Q: The target is an Asp23/Gls24 family envelope stress response protein from an unclassified Ruminococcus, with this sequence: MNKIDNNTESCLYMSDEVITKTVSRAACSVSGVAAIAKAPADPIKLLAGKTNCGKIKIKLNGDVLFVSIAIVLKEGASAVETAERVQSTIKSAVQNTLGMAVARVDVKIVDIEV

The binder is a nanobody that starts as: DVQLVESGGGLVQPGGSLRLSCAASGDIGIMLSMGWYRQAPGKQRELVATIFSSGTPAYADSVKGRFTISRDNAKNTVYLQMNSLRPEDTAVYYCNALIQLRPRIEFPYWGQGTLVTVSS

Modelled complex:
């Protein structure tokens, strides 16, 4: 019996860990990235005092992924250039490693490491 | 670049009120939200309240019902009305603005902070 999905709980769980690892490794490979943020970038989640696994968010809609990632920049790195390289590196890594299309990558810079 | 200038901090008795202001200037671009963080000595910085570009506010549980955030768009200024202040509200309060630098790229700007002391 397939429970494809009249409800949100069956959205996509089987590959979340693999996709998240691929995204994380790709982001950390970019020069200028100091770390993936440990707290969610979303102000509402921060206000609730909950640090769930919101630092990398992945949504599959049809056959296409939407990725959101929060990063800490290295001191002296260009915010725009680093973020754009994170976007392209994640798209390439997910496509090349997992064969999945990525519609967009949202990059949220939360801090600069000094 | 965006500059944030805070004002309104000071010493107040428990149960008292203060109103913080933060004026944004410079190349503001697309501002996604403005808000307030605070950091008490020896503690991590925590988000207190934020107001989104839509005008929708959000608050930490510890301040709901006591603090009100508002914005004057004409002045690019955000306010934090702090009522029923308690000694545990003592902290340096930092203004924060979240700016969209490019589509899908967000970056935070910070003020230098204003001290709020709640003490008899």
């Amino acid at each position: 019996m397939n429970k494809i999905d009249n409800n949100t709980e069956s959205c996509l769980y089987m590959s979340d860990e693999v996709i998240t690892k691929t995204v994380s490794r790709a982001a950390c490979s970019v020069s200028g990235v100091a770390a993936i943020a440990k707290a969610p970038a979303d102000p509402i989640k921060l206000l609730a005092g909950k640090t769930n696994c919101g630092k990398i968010k992945i949504k599959l809609n049809g056959d296409v992924l939407f990725v959101s990632i929060a990063i800490v920049l290295k001191e002296g790195a260009s915010a725009v250039e680093t973020a754009e390289r994170v976007q392209s590196t994640i798209k390439s890594a997910v496509q090349n490693t997992l064969g999945m299309a990525v519609a967009r990558v949202d990059v949220k810079i939360v801090d600069i490491e000094v | 670049d965006v500059q944030l200038v805070e004002s309104g901090g000071g010493l107040v008795q428990p149960g008292g009120s203060l109103r913080l202001s933060c004026a944004a200037s410079g190349d503001i671009g697309i501002m996604l939200s403005m808000g307030w963080y605070r950091q008490a000595p020896g503690k991590q910085r925590e988000l207190v309240a934020t107001i989104f570009s839509s005008g929708t506010p959000a608050y930490a549980d510890s301040v709901k019902g006591r603090f009100t955030i508002s914005r004057d768009n004409a002045k690019n200024t955000v306010y934090l009305q702090m009522n029923s202040l308690r000694p545990e509200d003592t902290a340096v309060y930092y203004c924060n603005a979240l700016i969209q630098l490019r589509p899908r790229i967000e970056f935070p700007y910070w003020g230098q902070g204003t001290l709020v002391t709640v003490s008899s």

Where do they meet?

A: Every structure and outcome here is predicted; nothing comes from measurement. Numbering is sequential along each chain, with no antibody scheme. The binder's CDR3 loop lies along a target strand, where binder R104 and E106 form backbone hydrogen bonds with target V107, and E106 also with target I109. Binder L101, R102 and I105 rest on a target helix bearing V80, A83 and Q87. Binder F52 and L47 cover another helical patch around target P43.

Q: What comes of changing F to W at position 52 and F to L at position 107?

A: The variant is predicted to impair binding severely. Originally, F52 in CDR2 lies against target P43 and I44, and F107 in CDR3 against target A79, I109 and I112. Both replacements are hydrophobic but differ in size and shape, and no reliable complex emerges to show which matters. The start remains the working design.

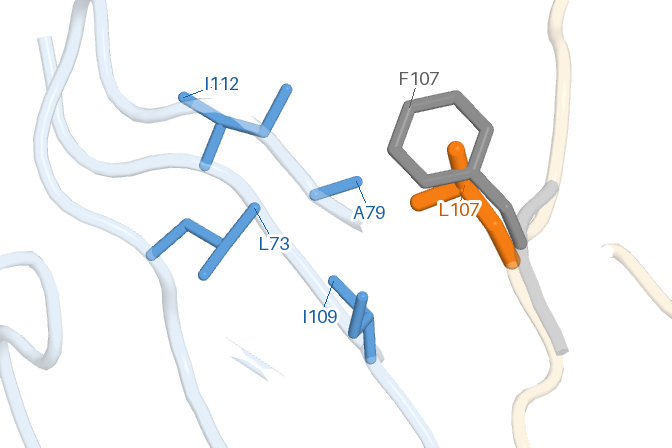
F to L at position 107 near target A79, I109 and I112, with the old side chain gray, the new one orange and target residues blue. Each close-up shows one of several predicted models, with close polar atoms joined by dashes; some don't hold up in repeat predictions, and the text doesn't count them.

Q: And Y to F at position 59 with L to I at position 101?

A: Predicted binding hardly moves, so neither is kept. Either ring at 59, in CDR2, only grazes target L47. Isoleucine, as large and nonpolar as leucine, preserves the contact with target V80, although binder L47 loses target L46.

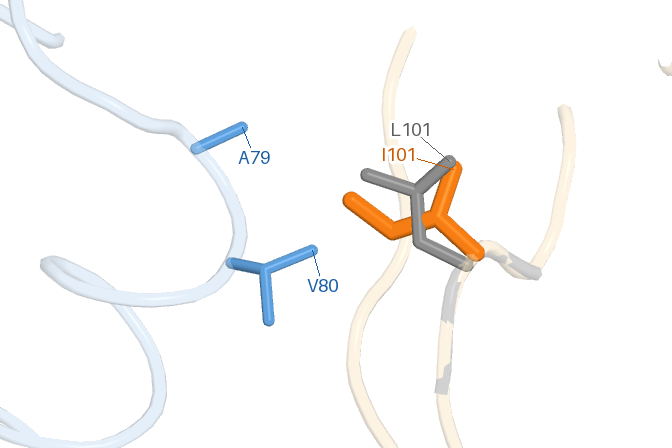
L to I at position 101, beside target A79 and V80.

Q: What about Y to W at position 59 and F to W at position 107?

A: Together they are predicted to impair binding greatly and are dropped. The binder cannot be placed with confidence. Tryptophan may be too bulky for the spot by target I109 and I112, but its effect is not isolated.

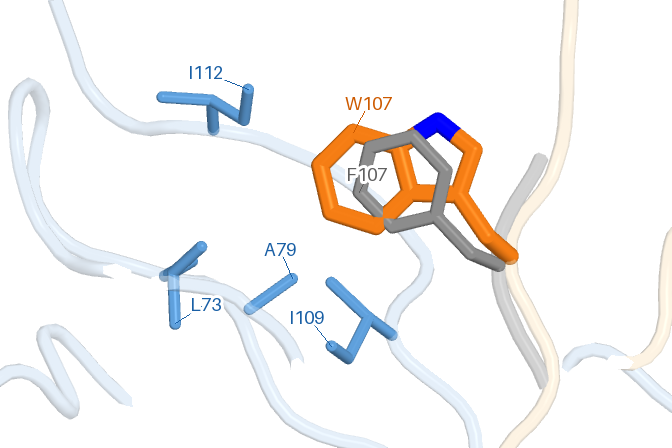
F to W at position 107, among target A79, I109 and I112.

Q: Suppose Y to W at position 59 comes with T to P at position 50.

A: That leaves predicted binding about level and the working design unchanged. In CDR2, proline settles against target P43 and L47, which threonine only brushed, while W59 stays marginal. Its tolerance here casts suspicion on W107 in the previous variant.

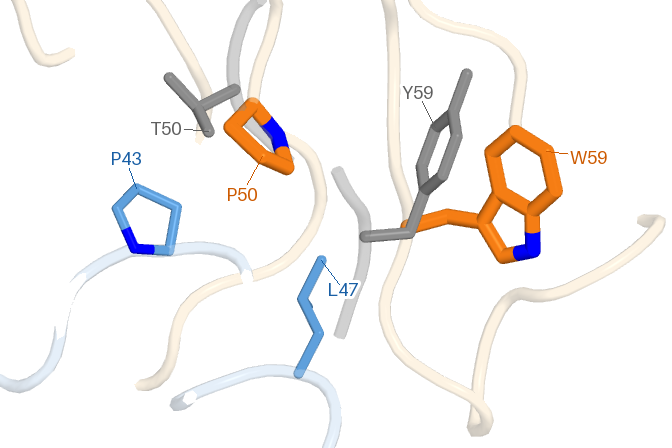
T to P at position 50 and Y to W at position 59, with target P43 and L47.

Q: How do F to L at position 52 and L to H at position 101 fare?

A: They are predicted to impair binding sharply, and neither stays. One shrinks the side chain covering target P43 and I44; the other puts a polar ring where leucine met nonpolar target V80. Without a dependable structure, the cause stays open.

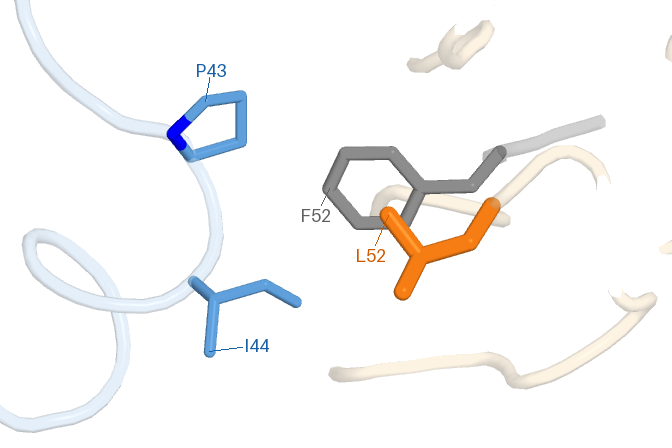
F to L at position 52, beside target P43 and I44.

Q: What of M to K at position 31 and E to I at position 106?

A: This pair is predicted to impair binding heavily and is discarded, with no trustworthy complex. M31, in CDR1, has no consistent target contact. E106 lies against target K108, so isoleucine removes a negative charge beside a positive one, which might contribute.

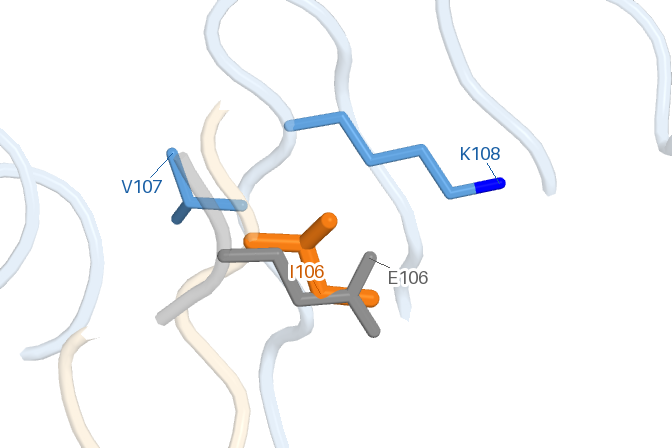
E to I at position 106, with target V107 and K108.

Q: And F to Y at position 52 with L to A at position 101?

A: The variant is predicted to impair binding badly and is set aside. Tyrosine adds a hydroxyl by nonpolar target P43 and I44, and alanine removes most of the side chain that reached target V80. Either could matter, but the new contacts are uncertain.

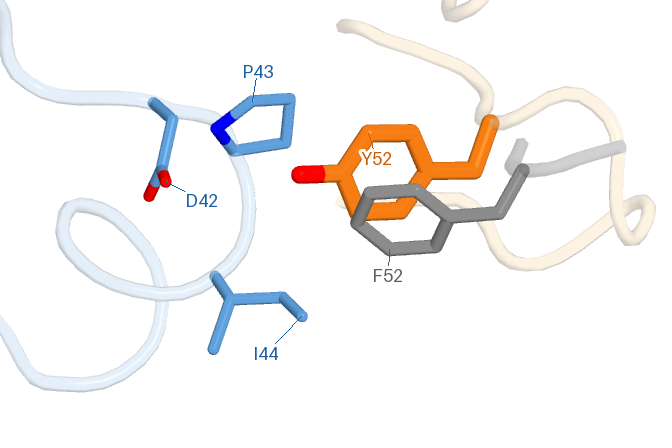
F to Y at position 52, near target D42, P43 and I44.

Q: What if Y to N at position 59 accompanies E to I at position 106?

A: These changes are predicted to impair binding severely, so the working design stands. No convincing arrangement is found. Since Y59 scarcely reaches target L47, the recurring isoleucine beside target K108 is the likelier cause, though only by inference.

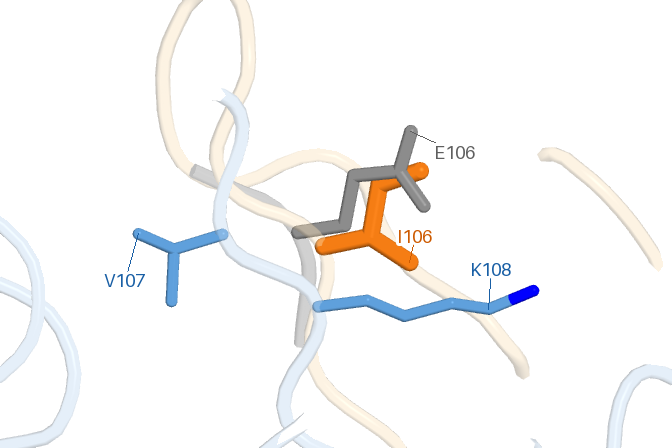
E to I at position 106, alongside target V107 and K108.

Q: How about T to M at position 50 and F to W at position 107?

A: They are predicted to impair binding greatly and are not kept. Both enlarge side chains, near target P43 and I109 respectively, and the binder's placement becomes unreliable. A second poor result with W107 fits the idea of crowding.

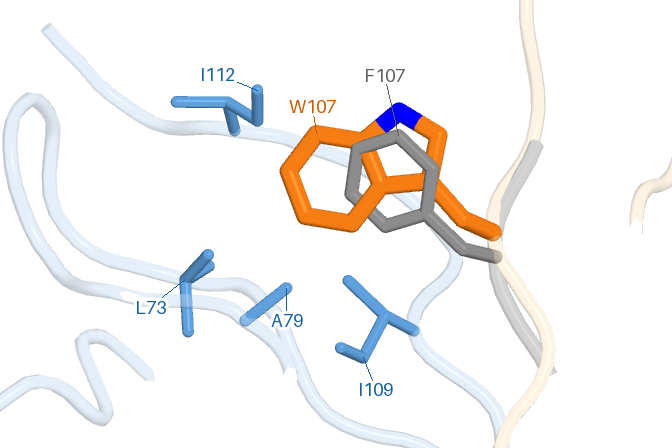
F to W at position 107, near target L73, A79, I109 and I112.

Q: What happens with E to I at position 106 and P to A at position 108?

A: The pair is predicted to impair binding and is dropped. I106 retains the backbone bonds and the contact with target K108. A108 still meets target V110 and trades packing against target I109 for a backbone hydrogen bond, while binder T50 and L98 gain target P43. These contacts do not explain the decline.

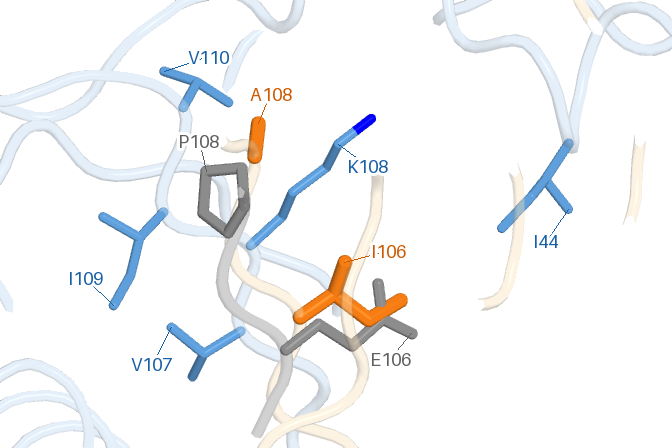
E to I at position 106 and P to A at position 108, with target V107 through V110.

Q: And T to L at position 50 with F to M at position 107?

A: Binding is predicted to stay much the same, so neither carries forward. Leucine rests on target P43. Flexible, nonpolar methionine keeps target I109 and I112 but gives up A79, and binder P108 loses target I109. Gains and losses may cancel.

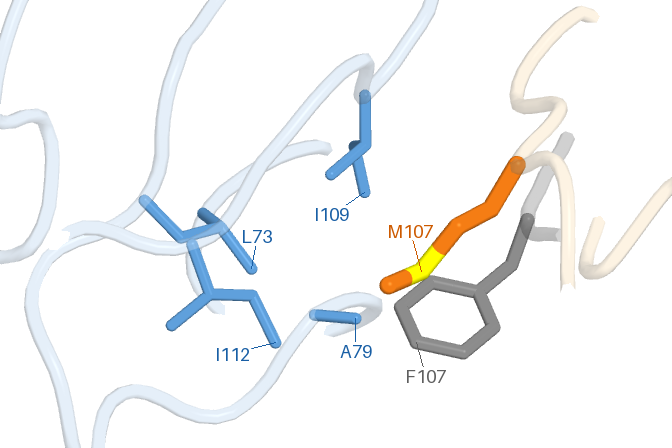
F to M at position 107, among target A79, I109 and I112.

Q: What about R to W at position 104 and F to L at position 107?

A: This variant is predicted to impair binding drastically and is rejected, with no credible complex. Tryptophan cannot make arginine's salt bridge to target D106. However, L107 also appeared in an earlier steep decline, so either change could be responsible.

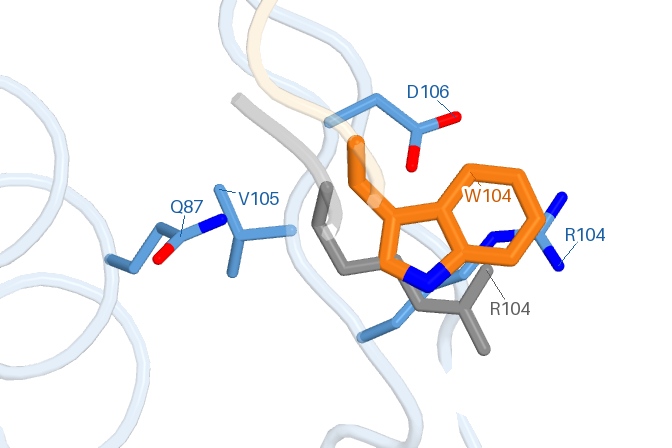
R to W at position 104, near target Q87, R104 and D106.

Q: Take R to M at position 102 with E to W at position 106.

A: They are predicted to impair binding strongly, and both are left behind. Charged CDR3 residues that lay against target V80 and K108 become hydrophobic, but the modelled complex is too uncertain to reveal a cause.

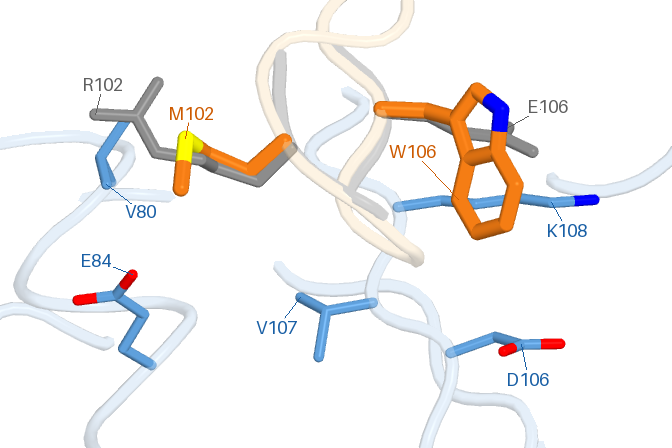
R to M at position 102 and E to W at position 106, with target V80, E84 and K108.

Q: How do R to H at position 104 and F to M at position 107 compare with the working design?

A: Predicted binding is about equal, so they are not adopted. Arginine paired with target D106 but sat near the like charge of target R104. Histidine, mostly neutral, touches both, hydrogen-bonds to target D106 and keeps the backbone bond. M107 again lacks target A79 and binder P108 loses target I109, while binder T50 and I105 gain target P43 and E84, respectively.

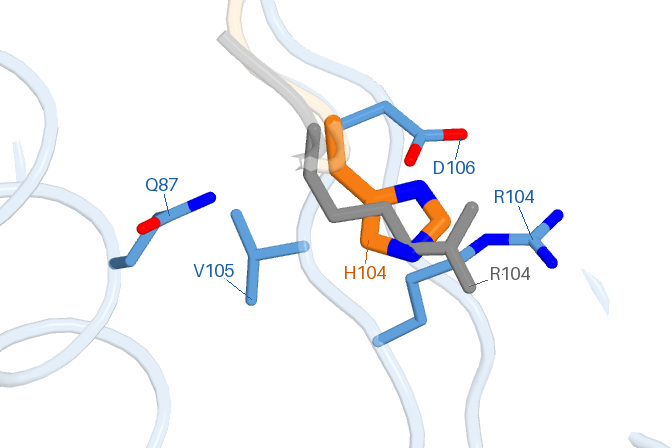
R to H at position 104, beside target R104 and D106.

Q: And R to H at position 104 with P to Y at position 108?

A: This variant is predicted to improve binding greatly and becomes the working design. H104 behaves as before. Where proline touched target I109 and V110, tyrosine spans target P40, K108 and V110 and forms a backbone hydrogen bond with target I109, plausibly using the amide hydrogen that proline lacks. Binder framework Y37 now meets target P40 and bonds to the backbone of target A41, and binder T50 gains target P43. Binder L47 and E106 lose target L47 and K108, respectively.

Since H104 brought no gain alongside M107, the tyrosine probably matters most, though neither change appears alone. A108 made a backbone bond to the same residue in a poorer variant, which suggests that the ring's reach counts.

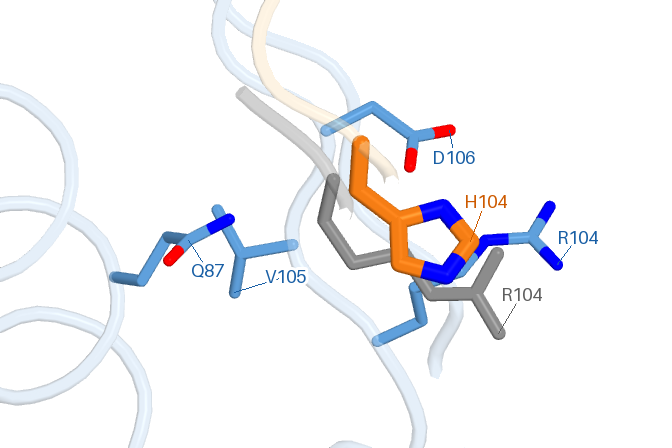
R to H at position 104, with target Q87, R104, V105 and D106.

Q: From there, what do L to F at position 101 and R to V at position 102 do?

A: They are predicted to impair binding and are not kept. Phenylalanine still contacts target V80, but the short valine only skims target V80 and E84. Losing arginine's long reach onto that helix may be the cost.

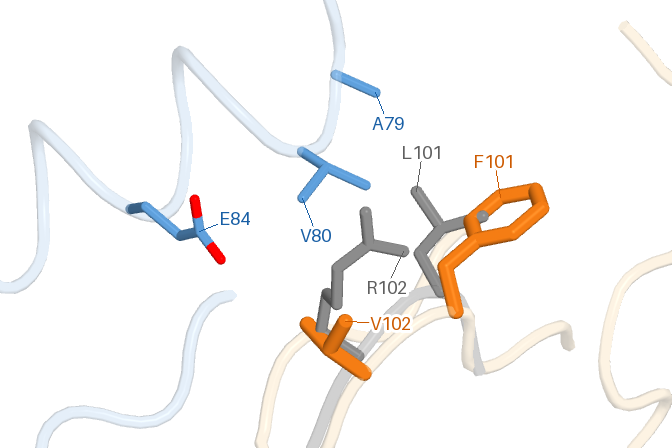
L to F at position 101 and R to V at position 102, near target A79, V80 and E84.

Q: What about F to L at position 52 with F to M at position 107?

A: The pair is predicted to improve binding, and both join the working design. F52 by now lies against target P43, I44 and L47, whereas leucine only brushes the first two. Methionine holds target I109 and I112 without A79, and binder Y108 loses target K108. Thinner contacts do not explain the gain, but position 52 evidently needs no ring in this setting.

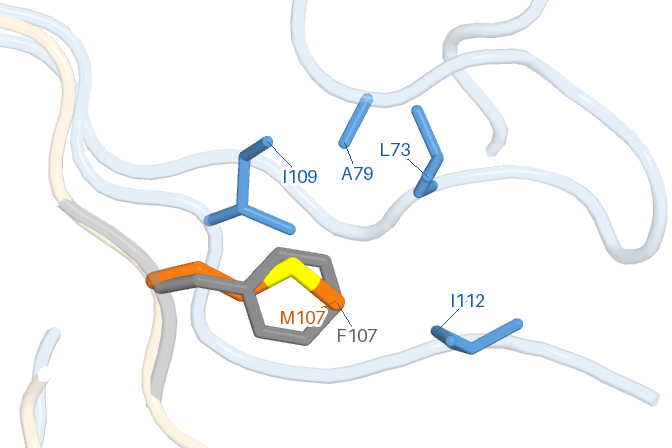
F to M at position 107, beside target A79, I109 and I112.

Q: And S to F at position 33 with E to I at position 106?

A: This is predicted to impair binding, so the working design stays. In CDR1, phenylalanine covers target P43, I44 and L47, where serine hardly reached P43, and I106 keeps the backbone bonds. The contacts offer no clear cause, although every variant replacing E106 fares worse.

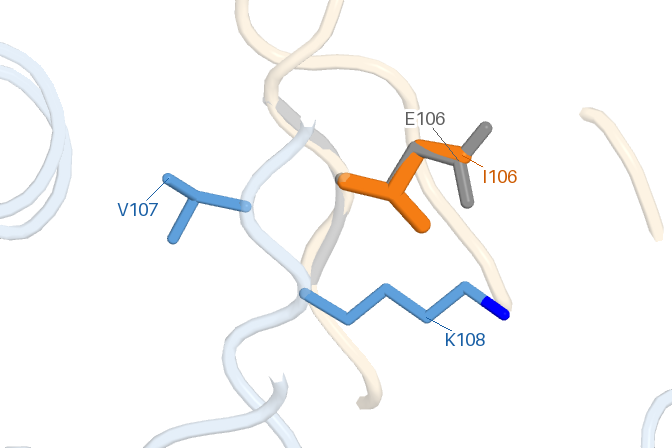
E to I at position 106, next to target V107 and K108.

Q: Which design is best overall?

A: The best carries F to L at position 52, R to H at position 104, F to M at position 107 and P to Y at position 108. Together these are predicted to improve binding greatly over the start, with a confidently modelled interface. Its sequence is: DVQLVESGGGLVQPGGSLRLSCAASGDIGIMLSMGWYRQAPGKQRELVATILSSGTPAYADSVKGRFTISRDNAKNTVYLQMNSLRPEDTAVYYCNALIQLRPHIEMYYWGQGTLVTVSS

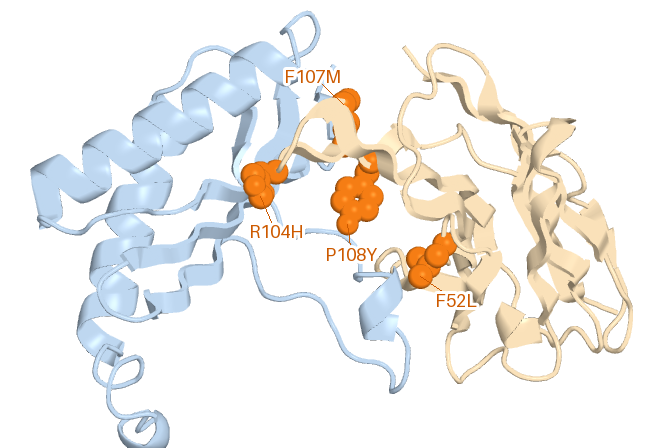
The whole final complex, with the target pale blue, the binder pale orange and side chains that differ from the start as orange spheres.

Q: So what does this target want from a binder?

A: The predictions favor a CDR3 whose backbone pairs with target V107 and I109 through binder positions 104, 106 and 108. The favored side chains are a hydrogen-bonding residue at 104 for target D106, glutamate at 106, methionine or phenylalanine at 107 for target I109 and I112, and tyrosine at 108 reaching target P40 and V110. Nonpolar L101 and I105 and the long R102 cover the target's V80 helix. Binder framework Y37 and W110 add aromatic packing on target P40, while binder L47, T50 and A58 meet the patch around target P43 and L46.

The predictions argue against bulky hydrophobic residues at 106, leucine or tryptophan at 107, and alanine or histidine at 101, although each warning rests on paired changes. Extra packing around target P43 from positions 33 or 50 brings no predicted gain in these pairings, so more contact alone is a poor guide.